# Tuning a minibinder against a Lactococcus lipoprotein

The surface this binder covers is a patchwork of helices and loops, dotted with tyrosines, serines and threonines. It belongs to an Ltp family lipoprotein from Lactococcus lactis subsp. cremoris, and its partner is a 94-residue minibinder.

Target sequence: MDGLTGNSLAQTKTAISYLYTGHMSKQGLYDQLTSEYGSQMTVDEANNAINRIDPLVNWNNLAILSAKSYRETGNLTGQALIDQLTSEYGSRFTPEQAQYGVLHIDDEVKSSAIWN

Starting binder: MKIKIKANKKTEKVFDDDVIYVFEAKIEFKLDGKKIKVMIFKEYDPDGKDFGADGEFIINAKYSKKEFEEIKEFLKKNKKEILKIFEEEYKKLQ

Modelled complex:
């Protein structure tokens, strides 16, 4: 990441790791970065990490990857899958992102596709 | 309480040709008779000698607000034991 050093770089890499590992929405990523079970970043630290990667991240493709994971592990389909993708205690994608993820759930999407 | 763990190493390519090495595990346990699944993960240095006894939890399953709080308390209370098991799994894969 250009211009990042020290703690800021480490925090940005942590955010990226969460996207690869958890296929998170932007809001889900923020929750993870600030949570006591996760990274325990301050609000400012989490916002900075997210702002650095936000324009580079394809959140729709993360919704596809997350939808694939829920279908594979939980046998969720249709509305139940939409509900899990948008749930406050689930993945917290926007309704539009969740619909996109389900619509394109059978598309081939590689891990590198989390980037625009 | 019984904790089942299944762990992997992964390599993820990040932006600008940088690479991260991730050790992750799926953790399963029972809480009030309900089967709970969470993940723990850690970025590690493949050339480093020390894994470190830390890690970050990801709670991806759909849970009620009450269940979510109970899971957080369980993880906090049992963190040391979980991290020990996590590190043991890492050593098996080295």
């Amino acid at each position: 990441m250009d211009g990042l050093t020290g703690n800021s770089l480490a925090q940005t890499k942590t955010a990226i790791s969460y996207l690869y590992t958890g296929h998170m929405s932007k809001q889900g990523l923020y929750d993870q970065l600030t949570s006591e079970y996760g990274s325990q970043m301050t609000v400012d630290e989490a916002n900075n990490a997210i702002n650095r990667i936000d324009p580079l991240v394809n959140w729709n493709n993360l919704a596809i990857l997350s939808a694939k994971s829920y279908r594979e592990t939980g046998n969720l389909t249709g509305q139940a899958l939409i509900d899990q993708l948008t749930s406050e205690y689930g993945s917290r994608f926007t309704p539009e992102q969740a619909q996109y993820g389900v619509l394109h759930i059978d598309d081939e999407v590689k891990s590198s596709a989390i980037w625009n | 309480m019984k904790i089942k763990i299944k762990a992997n190493k992964k390599t993820e390519k990040v932006f600008d040709d940088d690479v991260i090495y991730v050790f992750e595990a799926k953790i399963e346990f029972k809480l009030d008779g309900k089967k709970i699944k969470v993940m723990i993960f850690k970025e590690y240095d493949p050339d480093g000698k020390d894994f470190g006894a830390d890690g970050e939890f990801i709670i991806n399953a759909k849970y009620s607000k009450k269940e979510f709080e109970e899971i957080k308390e369980f993880l906090k209370k049992n963190k040391k034991e979980i991290l020990k098991i996590f590190e043991e799994e890492y050593k098996k894969l080295q």

At the start, the binder's strands lie against the target helix carrying K13, S17, Y18 and Y20. A binder loop reaches from there toward target Y37 and S39, while the binder's first helix meets target Y37 and Y89. All structures and binding outcomes here are computed, not measured. Each trial mutates the current lead, meaning the best design so far.

## Trial 1: F57W

Binder loop residue F57 rests against target Y37 and makes backbone hydrogen bonds to Q32 and Y37. On a quick pass, F57W is predicted to hurt binding, so it is dropped. The variant has no reliable modelled placement, leaving no contacts to inspect. Tryptophan's larger ring may disturb the loop's fit.

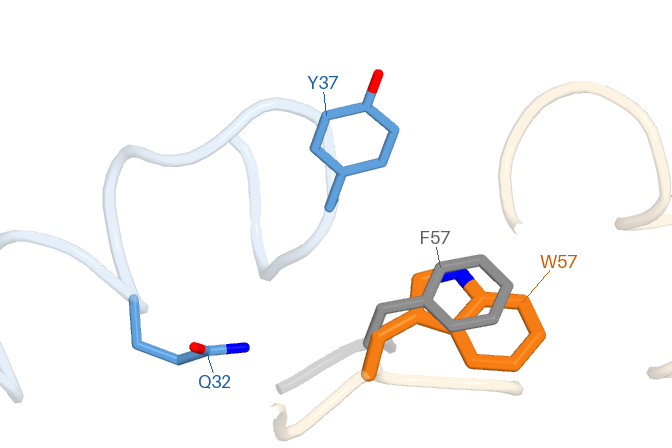
Binder mutation F57W beside target Q32 and Y37, with the old side chain in gray, the new one in orange and target residues in blue. Dashes in these pictures mark polar contacts in a single prediction; the text follows the consensus of the predictions, so the two can differ.

## Trial 2: E24I and E43L

Two binder glutamates become hydrophobic: E24 on strand 2, which grazes target T21, and E43 on strand 3, which grazes target K13 and S17. The pair weakens predicted binding and is not kept. No convincing complex emerges. These polar target residues may prefer polar neighbors, but either mutation could be responsible.

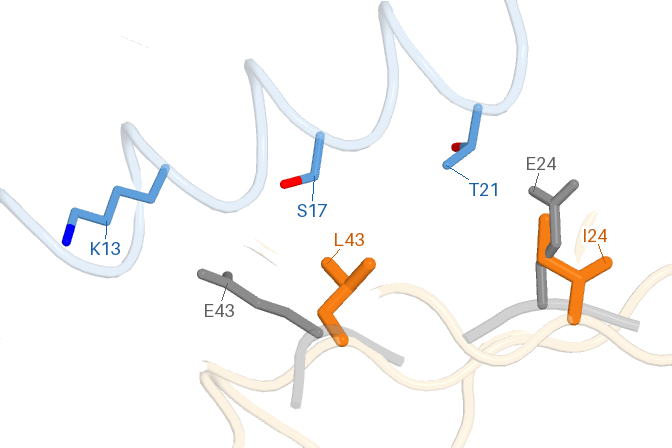
Binder mutations E24I and E43L with target K13, S17 and T21.

## Trial 3: K72Y

K72, in the binder's first helix, lies against target Y37. If K72Y is built in, the target is expected to find the binder a looser partner, so lysine stays. The binding arrangement becomes uncertain. Perhaps lysine's flexible, charge-tipped chain suits this spot better than a rigid ring.

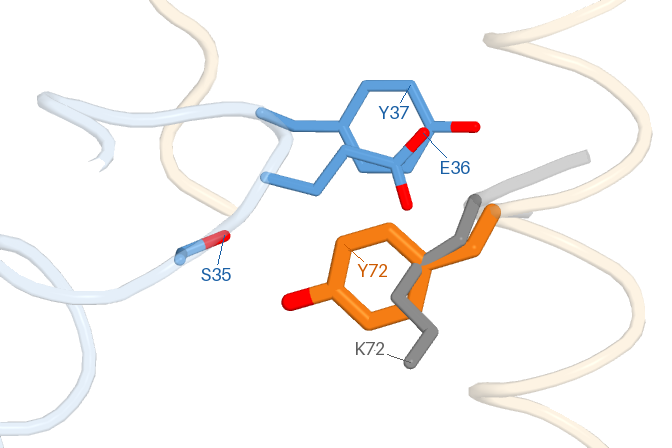
Binder mutation K72Y near target S35, E36 and Y37.

## Trial 4: F15Y and K72M

Binder F15, on strand 1, nestles among target M1, L56 and W115. It gains a hydroxyl, while binder K72, beside target Y37, loses its charge. For this variant, predicted affinity declines, and neither mutation is kept. There is no dependable structure to show why. Burying a hydroxyl among greasy side chains could be costly, as could removing the lysine's charge.

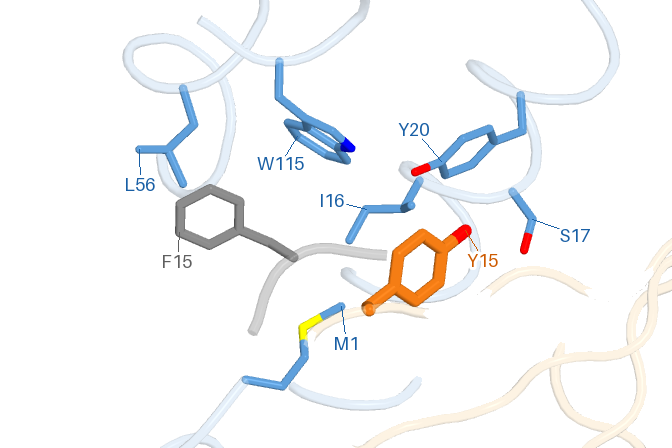
Binder mutation F15Y amid target residues including M1, L56 and W115.

## Trial 5: D16N and K65M

Binder loop residue D16 sits near another negative charge, target D2, while K65 in the binder's first helix leans on target Y89. In models of the complex, the D16N and K65M variant binds about as favorably as the current lead, which stays in place.

N16 just brushes target M1, and M65 still meets Y89. Hydrogen bonds appear to target Y20 and S39, while some packing along the target helix is lost. Any relief from charge repulsion may be offset by these shifts.

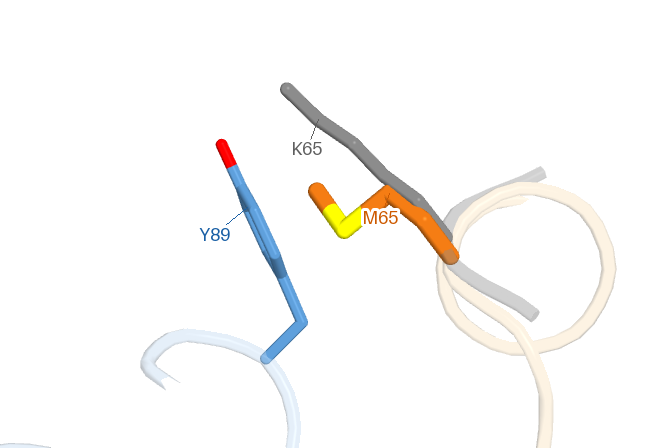
Binder mutation K65M beside target Y89, with the old binder laid onto the new pose.

## Trial 6: E56K and I58R

In the binder loop, E56 hydrogen-bonds to target Y18 and S39, and I58 tucks against Y18, T21 and M24. At first look, making both positive with E56K and I58R seems to hurt predicted binding, and the pair is discarded. The binder finds no well-defined position. A charge in isoleucine's hydrophobic niche is a plausible cause, though this trial cannot separate the mutations.

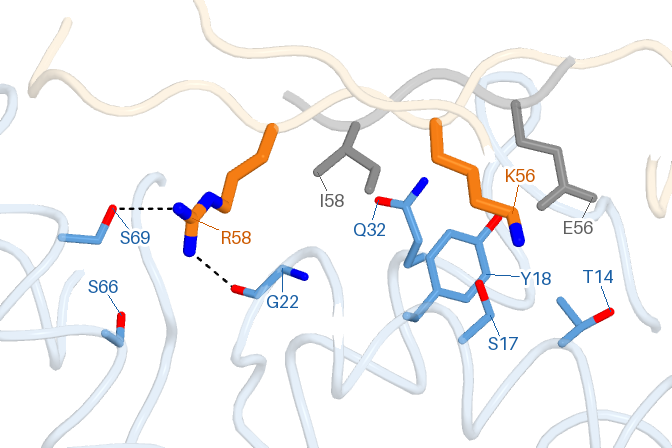
Binder mutations E56K and I58R with target residues including S17, Y18 and Q32.

## Trial 7: I58K

Here binder I58 changes alone, at its seat on target Y18, T21 and M24. I58K weakens modelled binding, so isoleucine remains. Again no trustworthy complex forms. A lysine here is enough to do harm, probably because the tyrosine ring and methionine favor a compact, nonpolar partner.

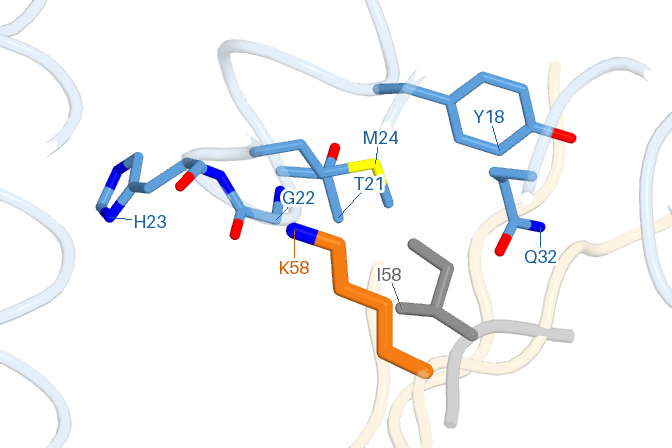
Binder mutation I58K laid onto the earlier design's pose, near target Y18, T21 and M24.

## Trial 8: I20L

Binder I20, on strand 2, touches target S17. With I20L built in, the target is predicted to find an essentially unchanged partner, and the mutation is not adopted. Leucine reaches target K13, I16 and Y20 as well as S17. It may simply spread the same hydrophobic bulk differently: touching more residues need not mean a better fit.

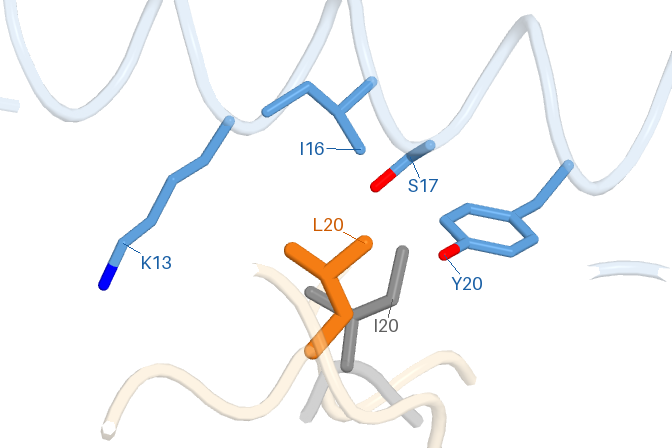
Binder mutation I20L with target K13, I16, S17 and Y20.

## Trial 9: F57Y

This mutation adds a hydroxyl to binder F57, the loop residue whose ring meets target Y37 and whose backbone bonds to Q32 and Y37. For the F57Y variant, computed affinity falls, so phenylalanine stays. Its placement on the target is unresolved. Together with F57W, this suggests little tolerance for extra size or polarity here.

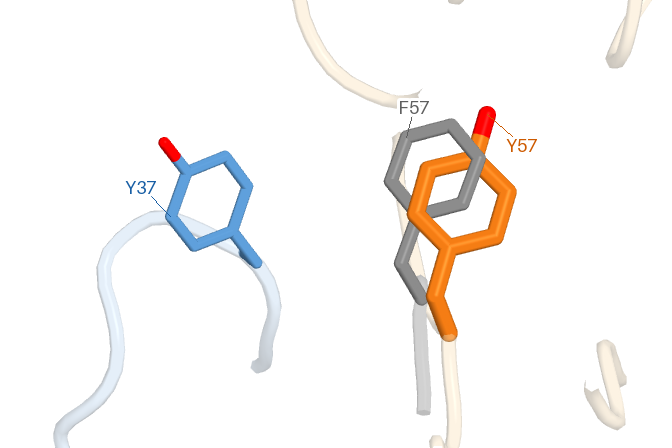
Binder mutation F57Y beside target Y37.

## Trial 10: E56Q

Binder loop residue E56 lies against target Y18, G38 and S39, hydrogen-bonding to Y18 and S39. Glutamine keeps its shape but removes its charge. In the modelled complex, the E56Q variant binds far more favorably than the current lead and takes its place.

Q56 retains the packing against Y18 and the bond to S39. On strand 1, binder K10 and E12 gain hydrogen bonds to target T21 and S17, respectively. Binder I20 loses touch with S17, as do I59 and F68 with target Y37. A likely explanation is that a neutral amide costs less to pull out of water than a carboxylate, while still satisfying the serine.

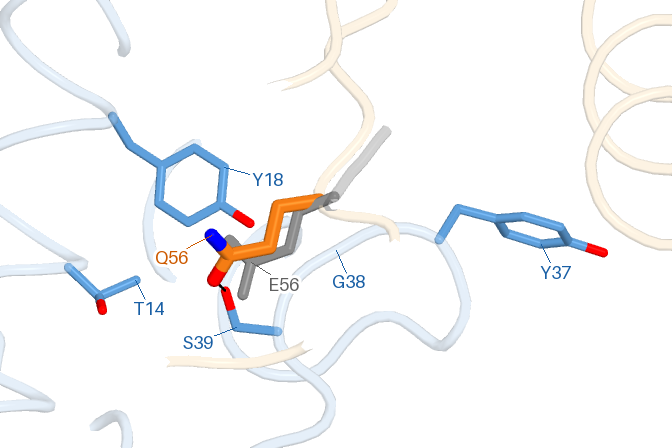
Binder mutation E56Q with target residues including Y18, G38 and S39.

## Trial 11: F57D

In the new lead, binder F57 still bonds through its backbone to target Q32 and Y37. A quick pass on F57D predicts severe harm to binding, and it is rejected. The variant cannot be placed with confidence. Aspartate has the same backbone atoms, so the result hints that the side chain helps hold the loop in position.

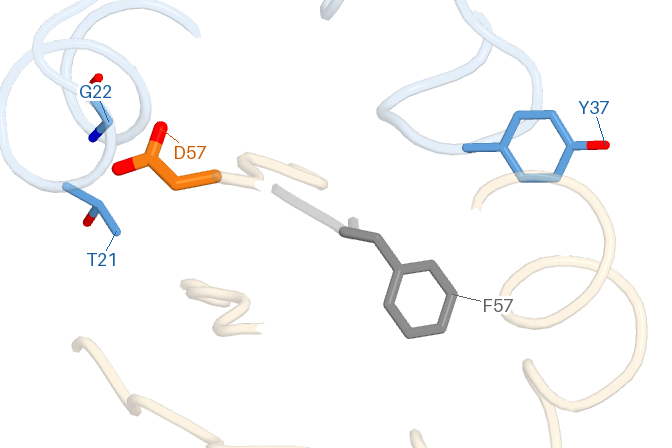
Binder mutation F57D laid onto the earlier design's pose, near target T21, G22 and Y37.

## Trial 12: E12K and Q56Y

Binder E12, on strand 1, hydrogen-bonds to target S17 and touches Y20, while loop residue Q56 engages target Y18 and S39. E12K with Q56Y greatly weakens predicted binding, leaving the lead unchanged. No clear binding arrangement survives. The charge reversal could break the bond to S17, and tyrosine could crowd glutamine's site, but their effects cannot be told apart.

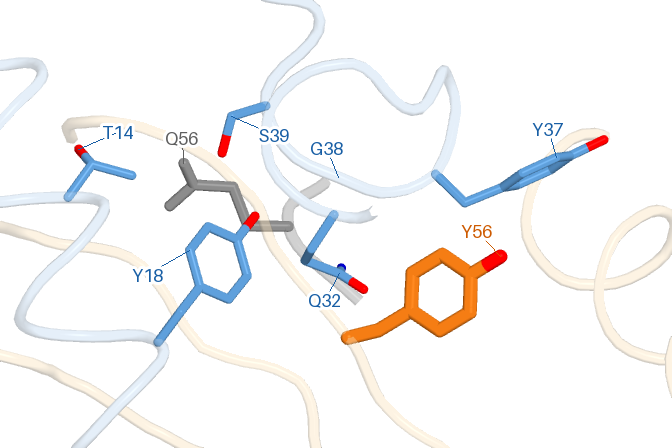
Binder mutation Q56Y laid onto the earlier design's pose, near target Y18, Y37 and S39.

## Trial 13: V22T and K79E

Binder V22, on strand 2, only skims target S17, and K79 in the first helix has marginal contact with target E36 and Q40. Given V22T and K79E, the binder is expected to be a much looser partner, so both are dropped. The complex is too uncertain to read. Glutamate might repel target E36, but such faint original contacts do not explain so large a decline.

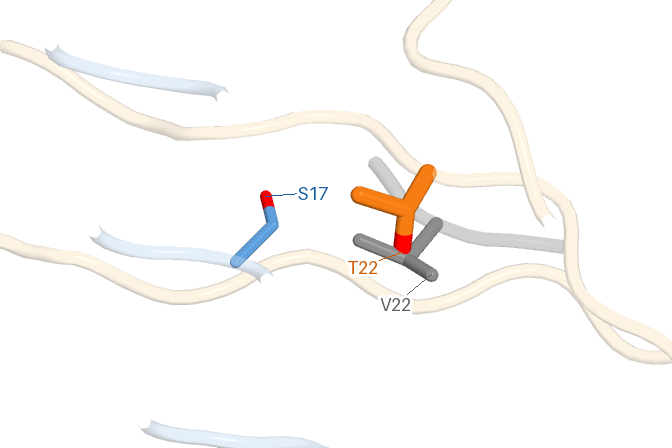
Binder mutation V22T beside target S17.

## Trial 14: K79M

Now binder K79 alone changes, losing its charge at the fringe of target E36 and Q40. For the K79M variant, predicted affinity drops sharply, and lysine is retained.

M79 makes no consistent target contact. Elsewhere, binder A61 gains a backbone hydrogen bond to target Q84, but the bonds from binder K10 to T21 and binder K62 to Q84 disappear. Lysine may supply a longer-range attraction to target E36, which would also fit the preceding trial.

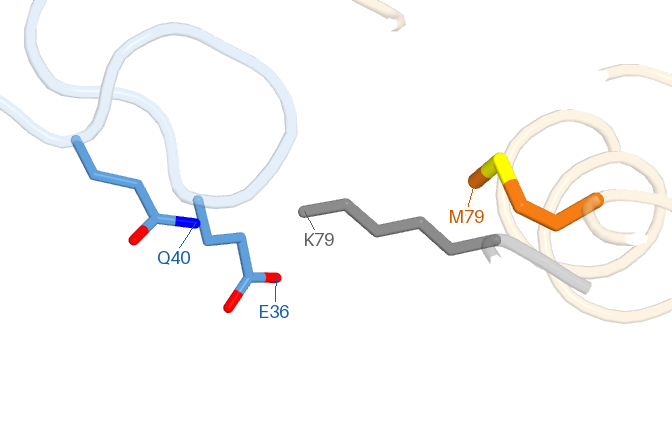
Binder mutation K79M with target E36 and Q40.

## Trial 15: F57I and K62Y

Both positions lie in the binder loop. F57 makes its backbone bonds to target Q32 and Y37, while K62 touches target L76 and hydrogen-bonds to Q84. In models, the F57I and K62Y variant binds far less favorably than the current lead and is set aside.

I57 preserves the backbone bonds, and Y62 bonds through its backbone to Q84 while resting on target Y89 and G90. However, binder K10 and E12 lose their hydrogen bonds to target T21 and S17. Either mutation might shift the binder enough to loosen strand 1.

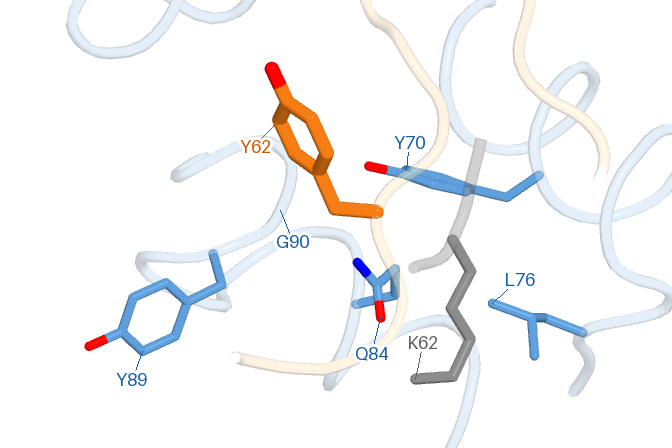
Binder mutation K62Y among target Y70, L76, Q84, Y89 and G90.

## Trial 16: F41I and A61P

Binder F41, on strand 3, covers target S17 and Y18, while loop residue A61 scarcely reaches target Y70. The quick read on F41I with A61P is that predicted binding improves, and this variant becomes the current lead.

I41 keeps the same neighbors. P61 settles against target G90 and S91 and makes a backbone hydrogen bond to Q84. Binder I59 regains target Y37, and binder K62 trades L76 and its bond to Q84 for packing on Y70. Proline may stiffen the loop in a useful shape, but neither mutation is tested alone, so the credit belongs to the pair.

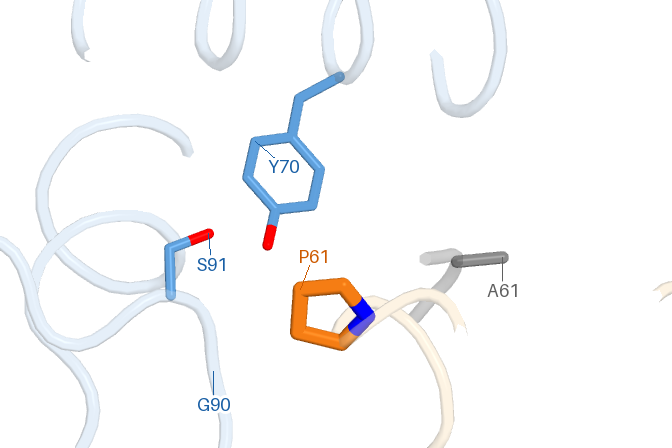
Binder mutation A61P with target Y70, G90 and S91, the old binder laid onto the new pose.

## The best design: F41I, E56Q and A61P

The best design overall carries E56Q, F41I and A61P. It is predicted to bind far better than the starting binder, and its interface is modelled with confidence.

Final sequence: MKIKIKANKKTEKVFDDDVIYVFEAKIEFKLDGKKIKVMIIKEYDPDGKDFGADGQFIINPKYSKKEFEEIKEFLKKNKKEILKIFEEEYKKLQ

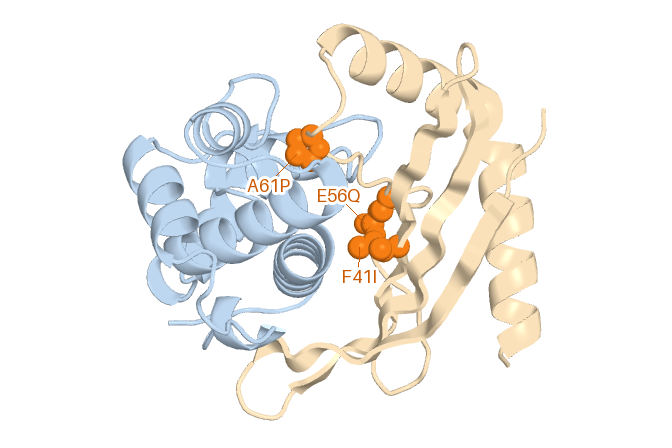
The whole final complex, with the target in pale blue, the binder in pale orange and the side chains changed by F41I, E56Q and A61P as orange spheres.

## What this target wants from a binder

The predictions favor a closely fitted binder loop. Position 56 does best with glutamine, a neutral hydrogen-bonding side chain beside target Y18 and S39. Position 57 favors phenylalanine, with its backbone bonded to target Q32 and Y37, and position 58 favors nonpolar isoleucine against target Y18, T21 and M24. Proline at 61 and isoleucine at 41 are favored together.

Around that loop, the best model has binder K10 and E12 bonded to target T21 and S17, binder F15 against a largely hydrophobic patch, and binder D18 in a salt bridge with target K13. Lysines in the binder's first helix complete the interface: K65 on target Y89, K72 on Y37 and K76 paired with E36.

The predictions argue against a charge at binder position 56, a positive charge at 58, a larger or more polar residue at 57, and tyrosine at 72. They also favor keeping binder K79, a reminder that a residue with only faint contacts is not necessarily free to change.